A minibinder at the sheet edge of an acyl-CoA thioester hydrolase

The surface covered by this binder was an exposed β-strand of an acyl-CoA thioester hydrolase from Planctomycetota, together with the loop that follows it and part of a nearby helix. All structures were computed, and the effect of each substitution was inferred from the predicted interface, with nothing measured.

Target sequence: MSDSNEQTIALRVRYDECDPMGFVHHSNYLRYFEIGRTEFLRSSGGRYRDVEAAGLFVVVIHIDCRYRASAKYDDEIQVTTRVAKVTAAKIIHEYEIRRDGQLLVEATVTLAVIDSDGRLQRVPESLIQ

Starting binder, 69 residues: MSDEEIAAILRRSGRLDLLPAARINAATGEPVRIIIPIDPDDPDGPPYIEEIISLDADGNVTVTETLHL

Backbone model:
């Protein structure tokens, strides 16, 4: 009954995403979130490249990230992207990264839209879906 | 919290890079705030990133990053 406001994708953790001990370098969790939101927008018919062609750029302005456990190379992880809130100025996503049901990382991310001069803009309707 | 416990938490979560901040958080009870400048020509002004780091009561590492424009 609920609207489809979330999507889960599966990713395989690659060797080059990990430190010498085999743990995912934390910077890659942000890339996993980016992959998740890109696929989420694509699944609803939108594309960030079209927003960019119109001179608008999506930027992360706030991340609250909780690290519970680390993924390791060759893990299959599930990345869930959920739209928690959309306002005229901001989009708030929630992310979960799981391995075999175990929650590894969770985050709340606030996105804003800027123009090529770095000025804040309203969220275009093409990102609201 | 002992240094060994802090290190174990950070190792488990893959964030050993935060060991100095986590030690300060544990010793003071206050989240640790780090300012990361972006513009090398104006390091005191926007844009910059603010990081806030703490250990929660369950032994998880929390990092909050805010981009100030």
């Amino acid at each position: 009954m609920s609207d489809s406001n979330e999507q889960t994708i599966a990713l395989r953790v690659r060797y080059d995403e990990c430190d010498p001990m085999g743990f995912v370098h934390h910077s890659n969790y942000l890339r996993y979130f980016e992959i998740g939101r890109t696929e989420f927008l694509r699944s609803s018919g939108g594309r960030y490249r079209d927003v960019e062609a119109a001179g608008l750029f999506v930027v992360v302005i706030h991340i609250d990230c909780r690290y519970r456990a680390s993924a390791k190379y060759d893990d299959e992880i599930q990345v869930t992207t959920r739209v928690a809130k959309v306002t005229a100025a901001k989009i708030i996503h929630e992310y979960e990264i799981r391995r075999d049901g175990q929650l590894l990382v969770e985050a709340t991310v606030t996105l804003a839209v800027i123009d090529s001069d770095g000025r804040l803009q309203r969220v275009p309707e093409s990102l609201i879906q | 919290m002992s240094d060994e416990e802090i290190a174990a938490i950070l190792r488990r979560s893959g964030r050993l890079d935060l060991l100095p901040a986590a030690r300060i958080n544990a010793a003071t009870g206050e989240p640790v705030r780090i300012i990361i400048p972006i513009d090398p020509d104006d390091p005191d002004g926007p844009p910059y990133i603010e990081e806030i780091i703490s250990l929660d009561a369950d032994g998880n590492v929390t990092v909050t990053e805010t981009l100030h424009l």

In the starting model, the binder's third strand ran antiparallel to the target's. Binder Val61, Val63, Glu65 and Leu67 made backbone hydrogen bonds with target Tyr67, Cys65, Ile63 and Ile61, respectively, while the end of the binder's first helix approached target Tyr67 and Ser70. Each trial altered the working design, the best binder up to that point, and was compared with it.

Trial 1. N60K+V63L+T64N+L69A was predicted to be damaging and was dropped. Binder Asn60 had rested against target Arg66 and Arg68, Val63 against target Tyr67, and Thr64 had hydrogen-bonded to target Asp64; binder Leu69 only grazed the target. The variant could not be placed reliably. A lysine between two arginines might be repelled, but any of the substitutions could have contributed.

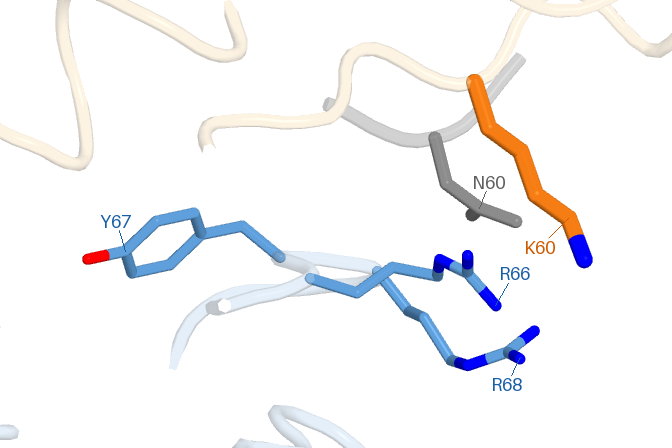
N60K, laid onto the earlier design's pose near target Arg66, Tyr67 and Arg68, with the old side chain gray, the new one orange and target residues blue. The close-ups each come from a single predicted structure, whose polar contacts are dashed; the text goes by what most predictions agree on, which may be fewer bonds.

Trial 2. R11I+E65I was predicted to be advantageous and became the working design. Binder position 11, in the first helix, made no lasting contact as either residue, and Ile65 kept the backbone bond to target Ile63. Elsewhere, binder Arg12 gained contact with target Ala69, and binder Asp17 a hydrogen bond to target His26. Isoleucine favors β-structure and may have steadied the pairing strand, though its effect was not isolated.

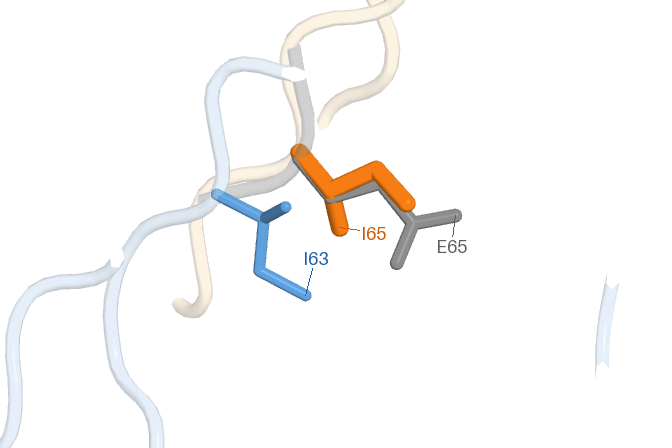
E65I beside target Ile63.

Trial 3. The pair N60H+L69R was predicted to be damaging and was discarded. Binder Asn60 had lain against target Arg66 and Arg68, and the binder's terminal Leu69 now against target Leu120, but the variant had no dependable binding mode. A ring may have fitted poorly between the arginines, or a charge poorly beside the leucine.

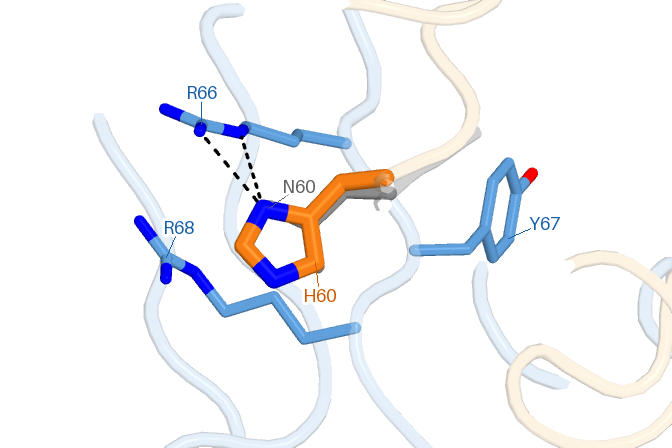
N60H with target Arg66, Tyr67 and Arg68.

Trial 4. R12K+N60Y+V63K+T66N was predicted to be damaging, so the working design stood. Binder Lys12, Tyr60 and Asn66 preserved their predecessors' contacts, including the hydrogen bond from position 66 to target His62, and binder Ser13 additionally reached target Arg68. Binder Lys63 still paired with the backbone of target Cys65 but lost valine's contact with target Tyr67. That missing nonpolar contact is a plausible, unproven cause.

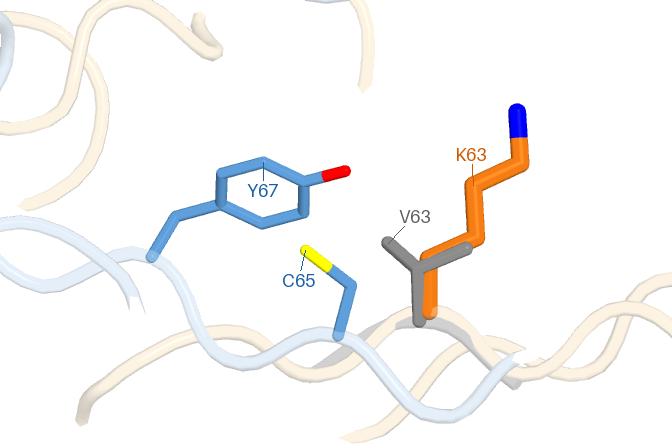
V63K with target Cys65 and Tyr67.

Trial 5. S13V+A22I+L69M, predicted to be advantageous, was carried forward. At the end of the binder's first helix, Ser13 had touched target Tyr67; valine reached target Arg68 as well, perhaps because its methyl groups suit both a ring and an arginine's aliphatic stem. Binder Arg12 traded its contact with target Ala69 for a hydrogen bond to the Arg68 backbone, while binder Asp17 lost its bond to target His26. Position 22, in the binder's second helix, stayed clear of the target, and Met69 did not hold leucine's contact with target Leu120 in this model. Credit could not be divided among the substitutions.

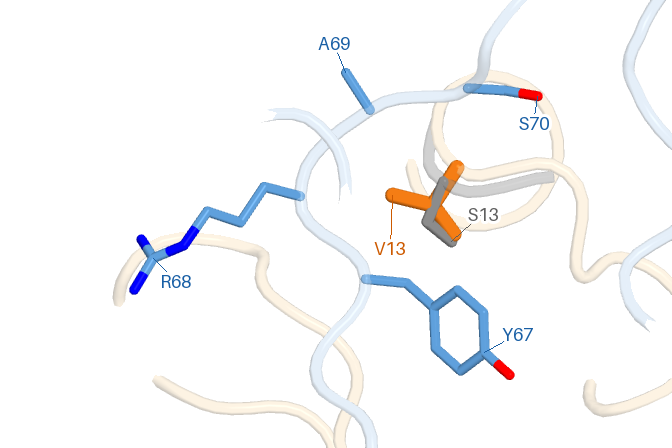
S13V with target Tyr67, Arg68, Ala69 and Ser70.

Trial 6. R15E+D56N+N60M+V61S was predicted to be severely damaging and was rejected. Binder Arg15, in a loop, had lain against target His26 and Tyr67 and hydrogen-bonded to the tyrosine. Its charge was reversed, binder Asp56 near target Arg66 was neutralized, and the binder side chains meeting the target arginines and Tyr67 at positions 60 and 61 were replaced. No credible complex emerged, leaving the cause unresolved.

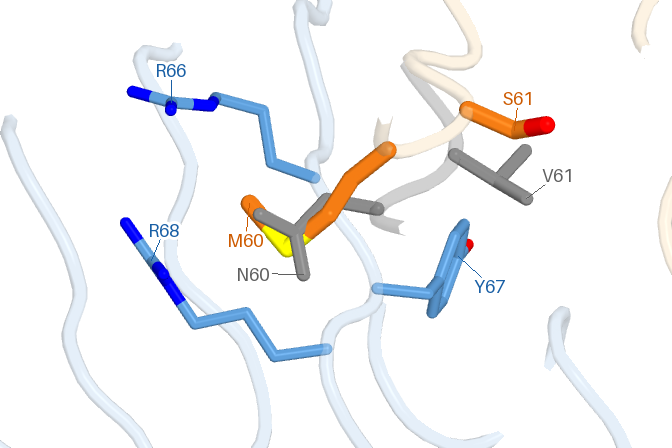
N60M and V61S with target Arg66, Tyr67 and Arg68.

Trial 7. For R12N+V13F+V63I+L67E, the predicted effect was strongly damaging, and none was kept. Binder Arg12 had bonded to the backbone of target Arg68 and Ser70, both valines had touched target Tyr67, and binder Leu67 had paired with target Ile61. The variant's position was uncertain. Larger side chains may have crowded the tyrosine, and glutamate seems a poor neighbor for isoleucine.

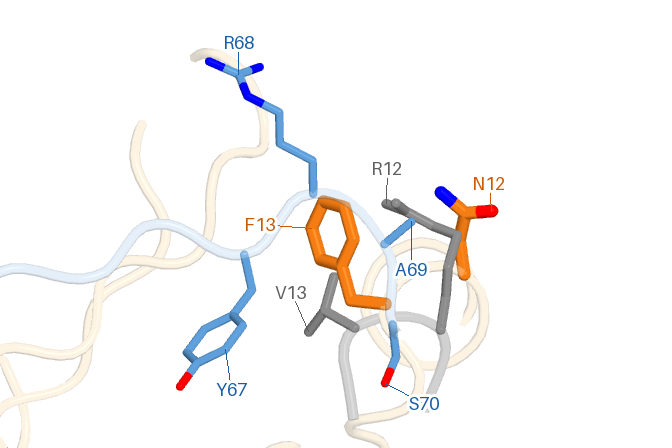
V13F and R12N with target Tyr67, Arg68, Ala69 and Ser70.

Trial 8. G59K alone was predicted to be advantageous and joined the working design. Neither glycine nor lysine at this position, at the start of the binder's third strand, engaged the target consistently. The contacts therefore did not explain the gain; replacing a flexible glycine might have affected the binder's own conformation.

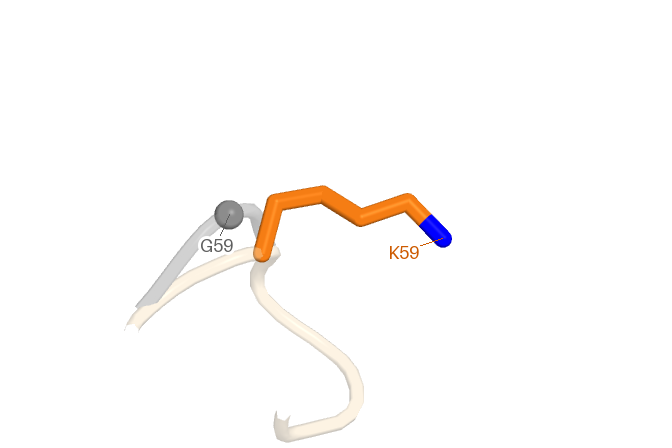
G59K, with no target residue close enough to be drawn.

Trial 9. N60Q+V63F was predicted to be highly damaging and was set aside. Both substitutions enlarged side chains on the binder's pairing strand, one facing target Arg66 and Arg68, the other target Tyr67, and the variant found no convincing placement. Extra bulk could have kept the backbones from pairing, although neither substitution was tested alone.

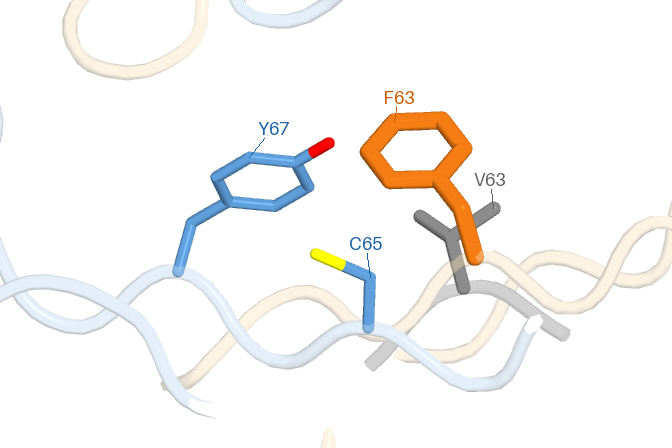
V63F with target Cys65 and Tyr67.

Trial 10. V61A was predicted to be tolerated, with essentially no change, and the working design retained valine. Binder Ala61 kept both the backbone hydrogen bond and the side-chain contact with target Tyr67. A single methyl group was apparently enough here.

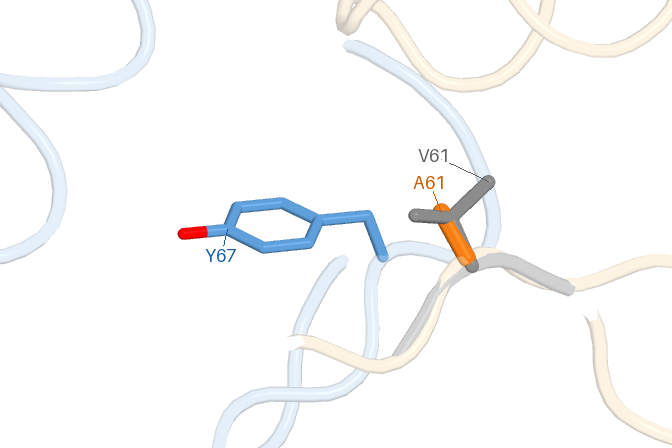
V61A beside target Tyr67.

Trial 11. On its own, G14L was predicted to be severely damaging, and glycine stayed. Binder Gly14, in the loop after the first helix, had only brushed target His26 and Ser70, yet with leucine no reliable complex formed in the model. The site may lack room for a side chain, or the turn may need backbone angles that glycine adopts most easily.

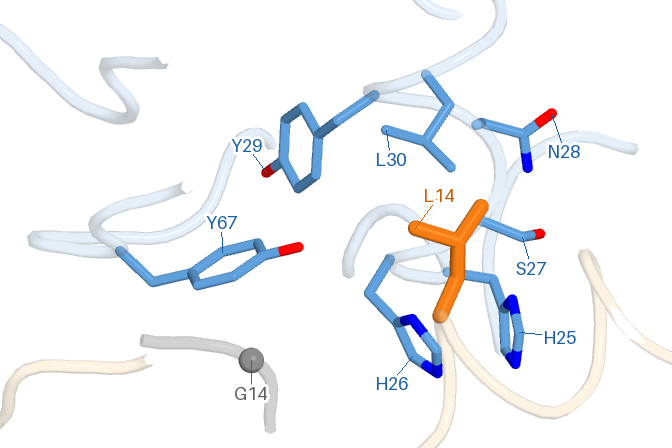
G14L, laid onto the earlier design's pose, with target residues His25 through Leu30 and Tyr67.

Trial 12. G14T+R15H+D17L+V63W was predicted to be very damaging and was abandoned. Binder Gly14 and Asp17 had skimmed target His26, Arg15 had engaged both that histidine and target Tyr67, and Val63 had met the same tyrosine. The variant could not be positioned with confidence. Losing the glycine might have sufficed, given trial 11, but the shorter histidine and bulky tryptophan were also suspect.

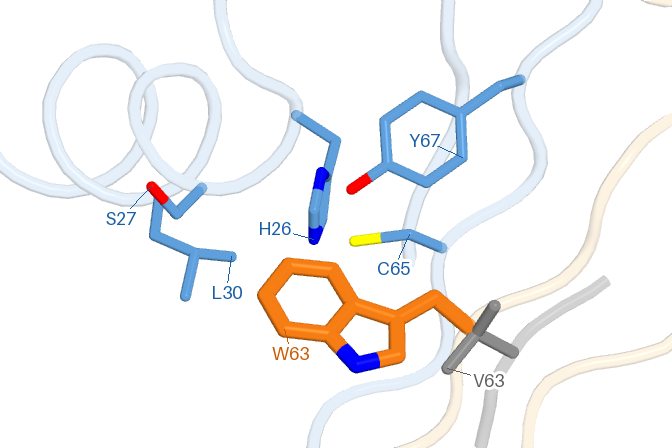
V63W with target His26, Ser27, Leu30, Cys65 and Tyr67.

Trial 13. I11R+L16P+I34N+V61A was predicted to be advantageous and was adopted whole. The restored binder Arg11 just reached target Ser70, and Ala61 preserved valine's contacts with target Tyr67. Binder positions 16 and 34, in the second helix and first strand, remained off the interface. Since V61A alone had been neutral, the gain probably involved the other substitutions. Proline can stabilize the start of a helix, but the contacts offered little explanation.

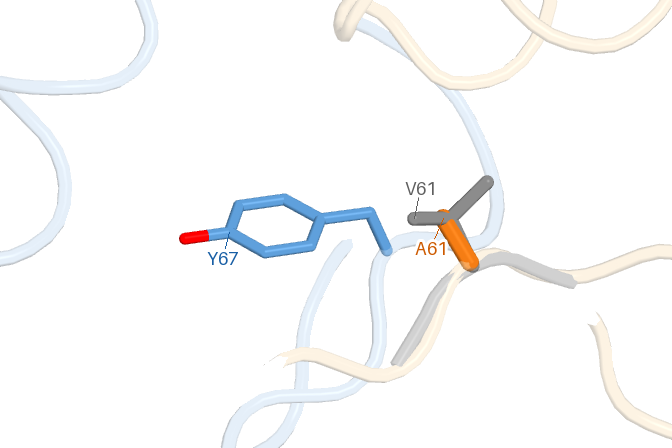
V61A with target Tyr67.

Trial 14. The single substitution D56Y was predicted to be strongly damaging and was not retained. Asp56, on the binder's second strand, had formed a salt bridge with target Arg66; with tyrosine, the binding mode became indeterminate. Loss of the charge, added bulk or both could account for this.

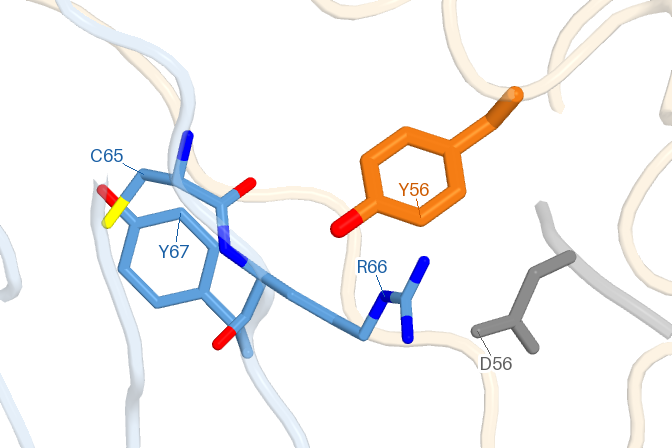
D56Y, laid onto the earlier design's pose, with target Cys65, Arg66 and Tyr67.

Trial 15. V13A+E30A+N60D+A61V was predicted to be severely damaging, leaving the working design unchanged. Binder Ala13 kept contact with target Tyr67 but lost Arg68, whereas binder Asp60 retained asparagine's contacts and added a salt bridge to target Arg68. Binder Val61 met the target as alanine had, and loop position 30 stayed away from it. The shortened side chain at 13 may have mattered; evidently a new salt bridge did not guarantee improvement.

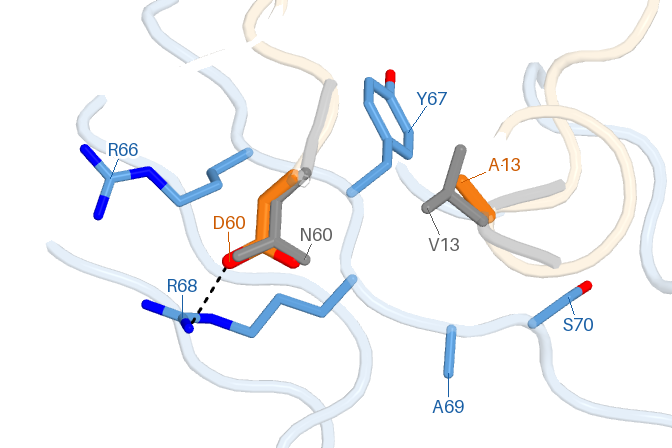
V13A and N60D with target Arg66, Tyr67, Arg68, Ala69 and Ser70.

Trial 16. D56E+M69K, predicted to be highly damaging, was discarded. In the working design, binder Asp56 bridged to target Arg66 and binder Met69 by now rested against target Leu120. The variant had no trustworthy placement. Glutamate kept the charge but may have been too long, while lysine brought a charge to a nonpolar contact.

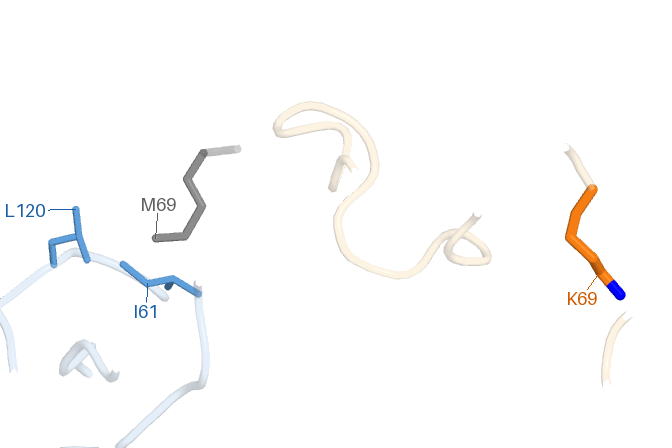
M69K, laid onto the earlier design's pose, with target Ile61 and Leu120.

Trial 17. M69E by itself was predicted to be strongly damaging, so methionine remained. Glutamate at the binder's C-terminus lost the contact with target Leu120 and established no other. Together with the arginine and lysine variants, this suggested that the site disfavors charge of either sign, though only glutamate was tested alone.

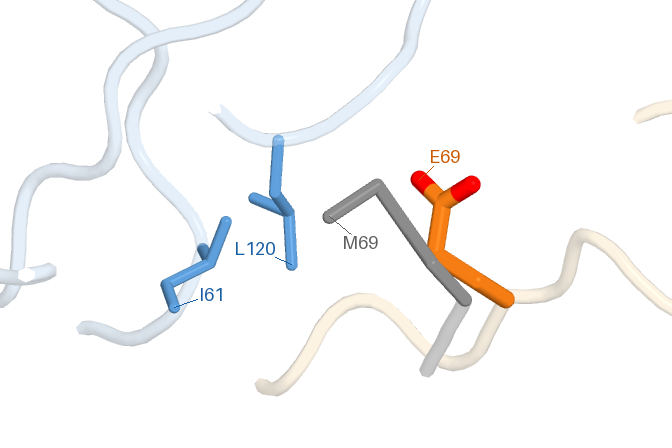
M69E with target Ile61 and Leu120.

Trial 18. V13Y+T64V was predicted to be severely damaging and was rejected. Binder Val13 had nestled against target Tyr67 and Arg68, and binder Thr64 had hydrogen-bonded to target Asp64. The variant's orientation was unresolved. An aromatic ring at 13 may have been too large, as suspected in trial 7, and valine mimics threonine's shape without its hydroxyl.

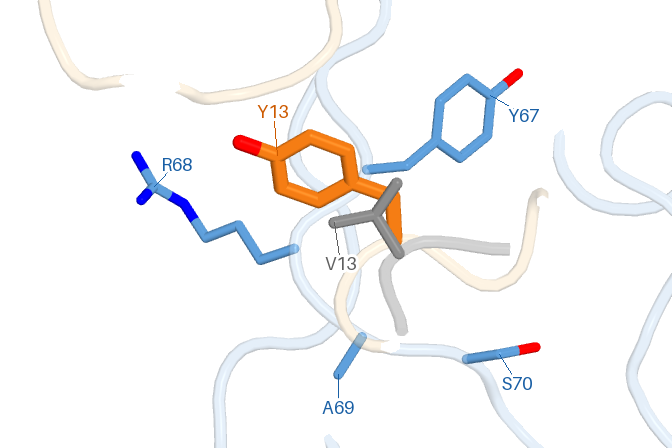
V13Y with target Tyr67, Arg68, Ala69 and Ser70.

The best design overall came from trial 13 and differed from the start by S13V+L16P+A22I+I34N+G59K+V61A+E65I+L69M. It was predicted to be far better than the starting binder, with a confidently modelled interface.

Final binder: MSDEEIAAILRRVGRPDLLPAIRINAATGEPVRNIIPIDPDDPDGPPYIEEIISLDADKNATVTITLHM

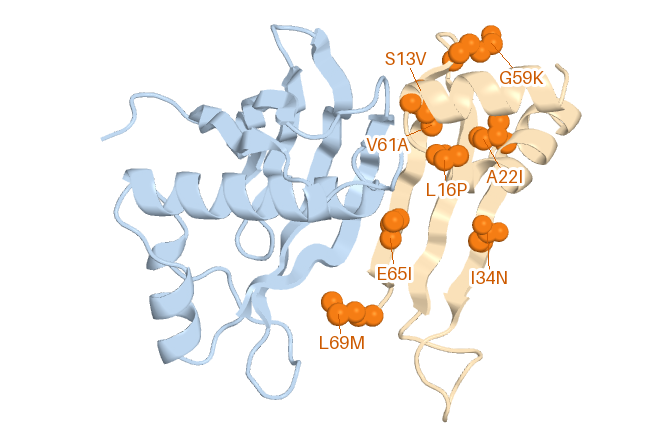
The whole final complex, with the target pale blue, the binder pale orange and side chains that differ from the start as orange spheres.

For this target, the predictions favored a binder that extends the sheet through backbone bonds from its positions 61, 63, 65 and 67 and surrounds target Tyr67 with compact nonpolar side chains: valine at binder positions 13 and 63, and alanine or valine at 61. The favored design also had binder Ile65 opposite target Ile63, binder Leu67 against target Ile61, and binder Met69 against target Leu120.

Around these, the models favored binder Asp56 for target Arg66, Asn60 between the target arginines, and threonines at 64 and 66 for target Asp64 and His62. Binder Arg12 held the target loop's backbone and Arg15 reached target His26 and Tyr67, with glycine preferred at binder position 14.

The clearest things to avoid, each predicted to be damaging alone, were leucine at binder position 14, tyrosine at 56 and glutamate at 69. Aromatics at 13, anything larger than valine at 63 and replacements of Asn60 also fared poorly in the predictions, but only ever in combination with other substitutions.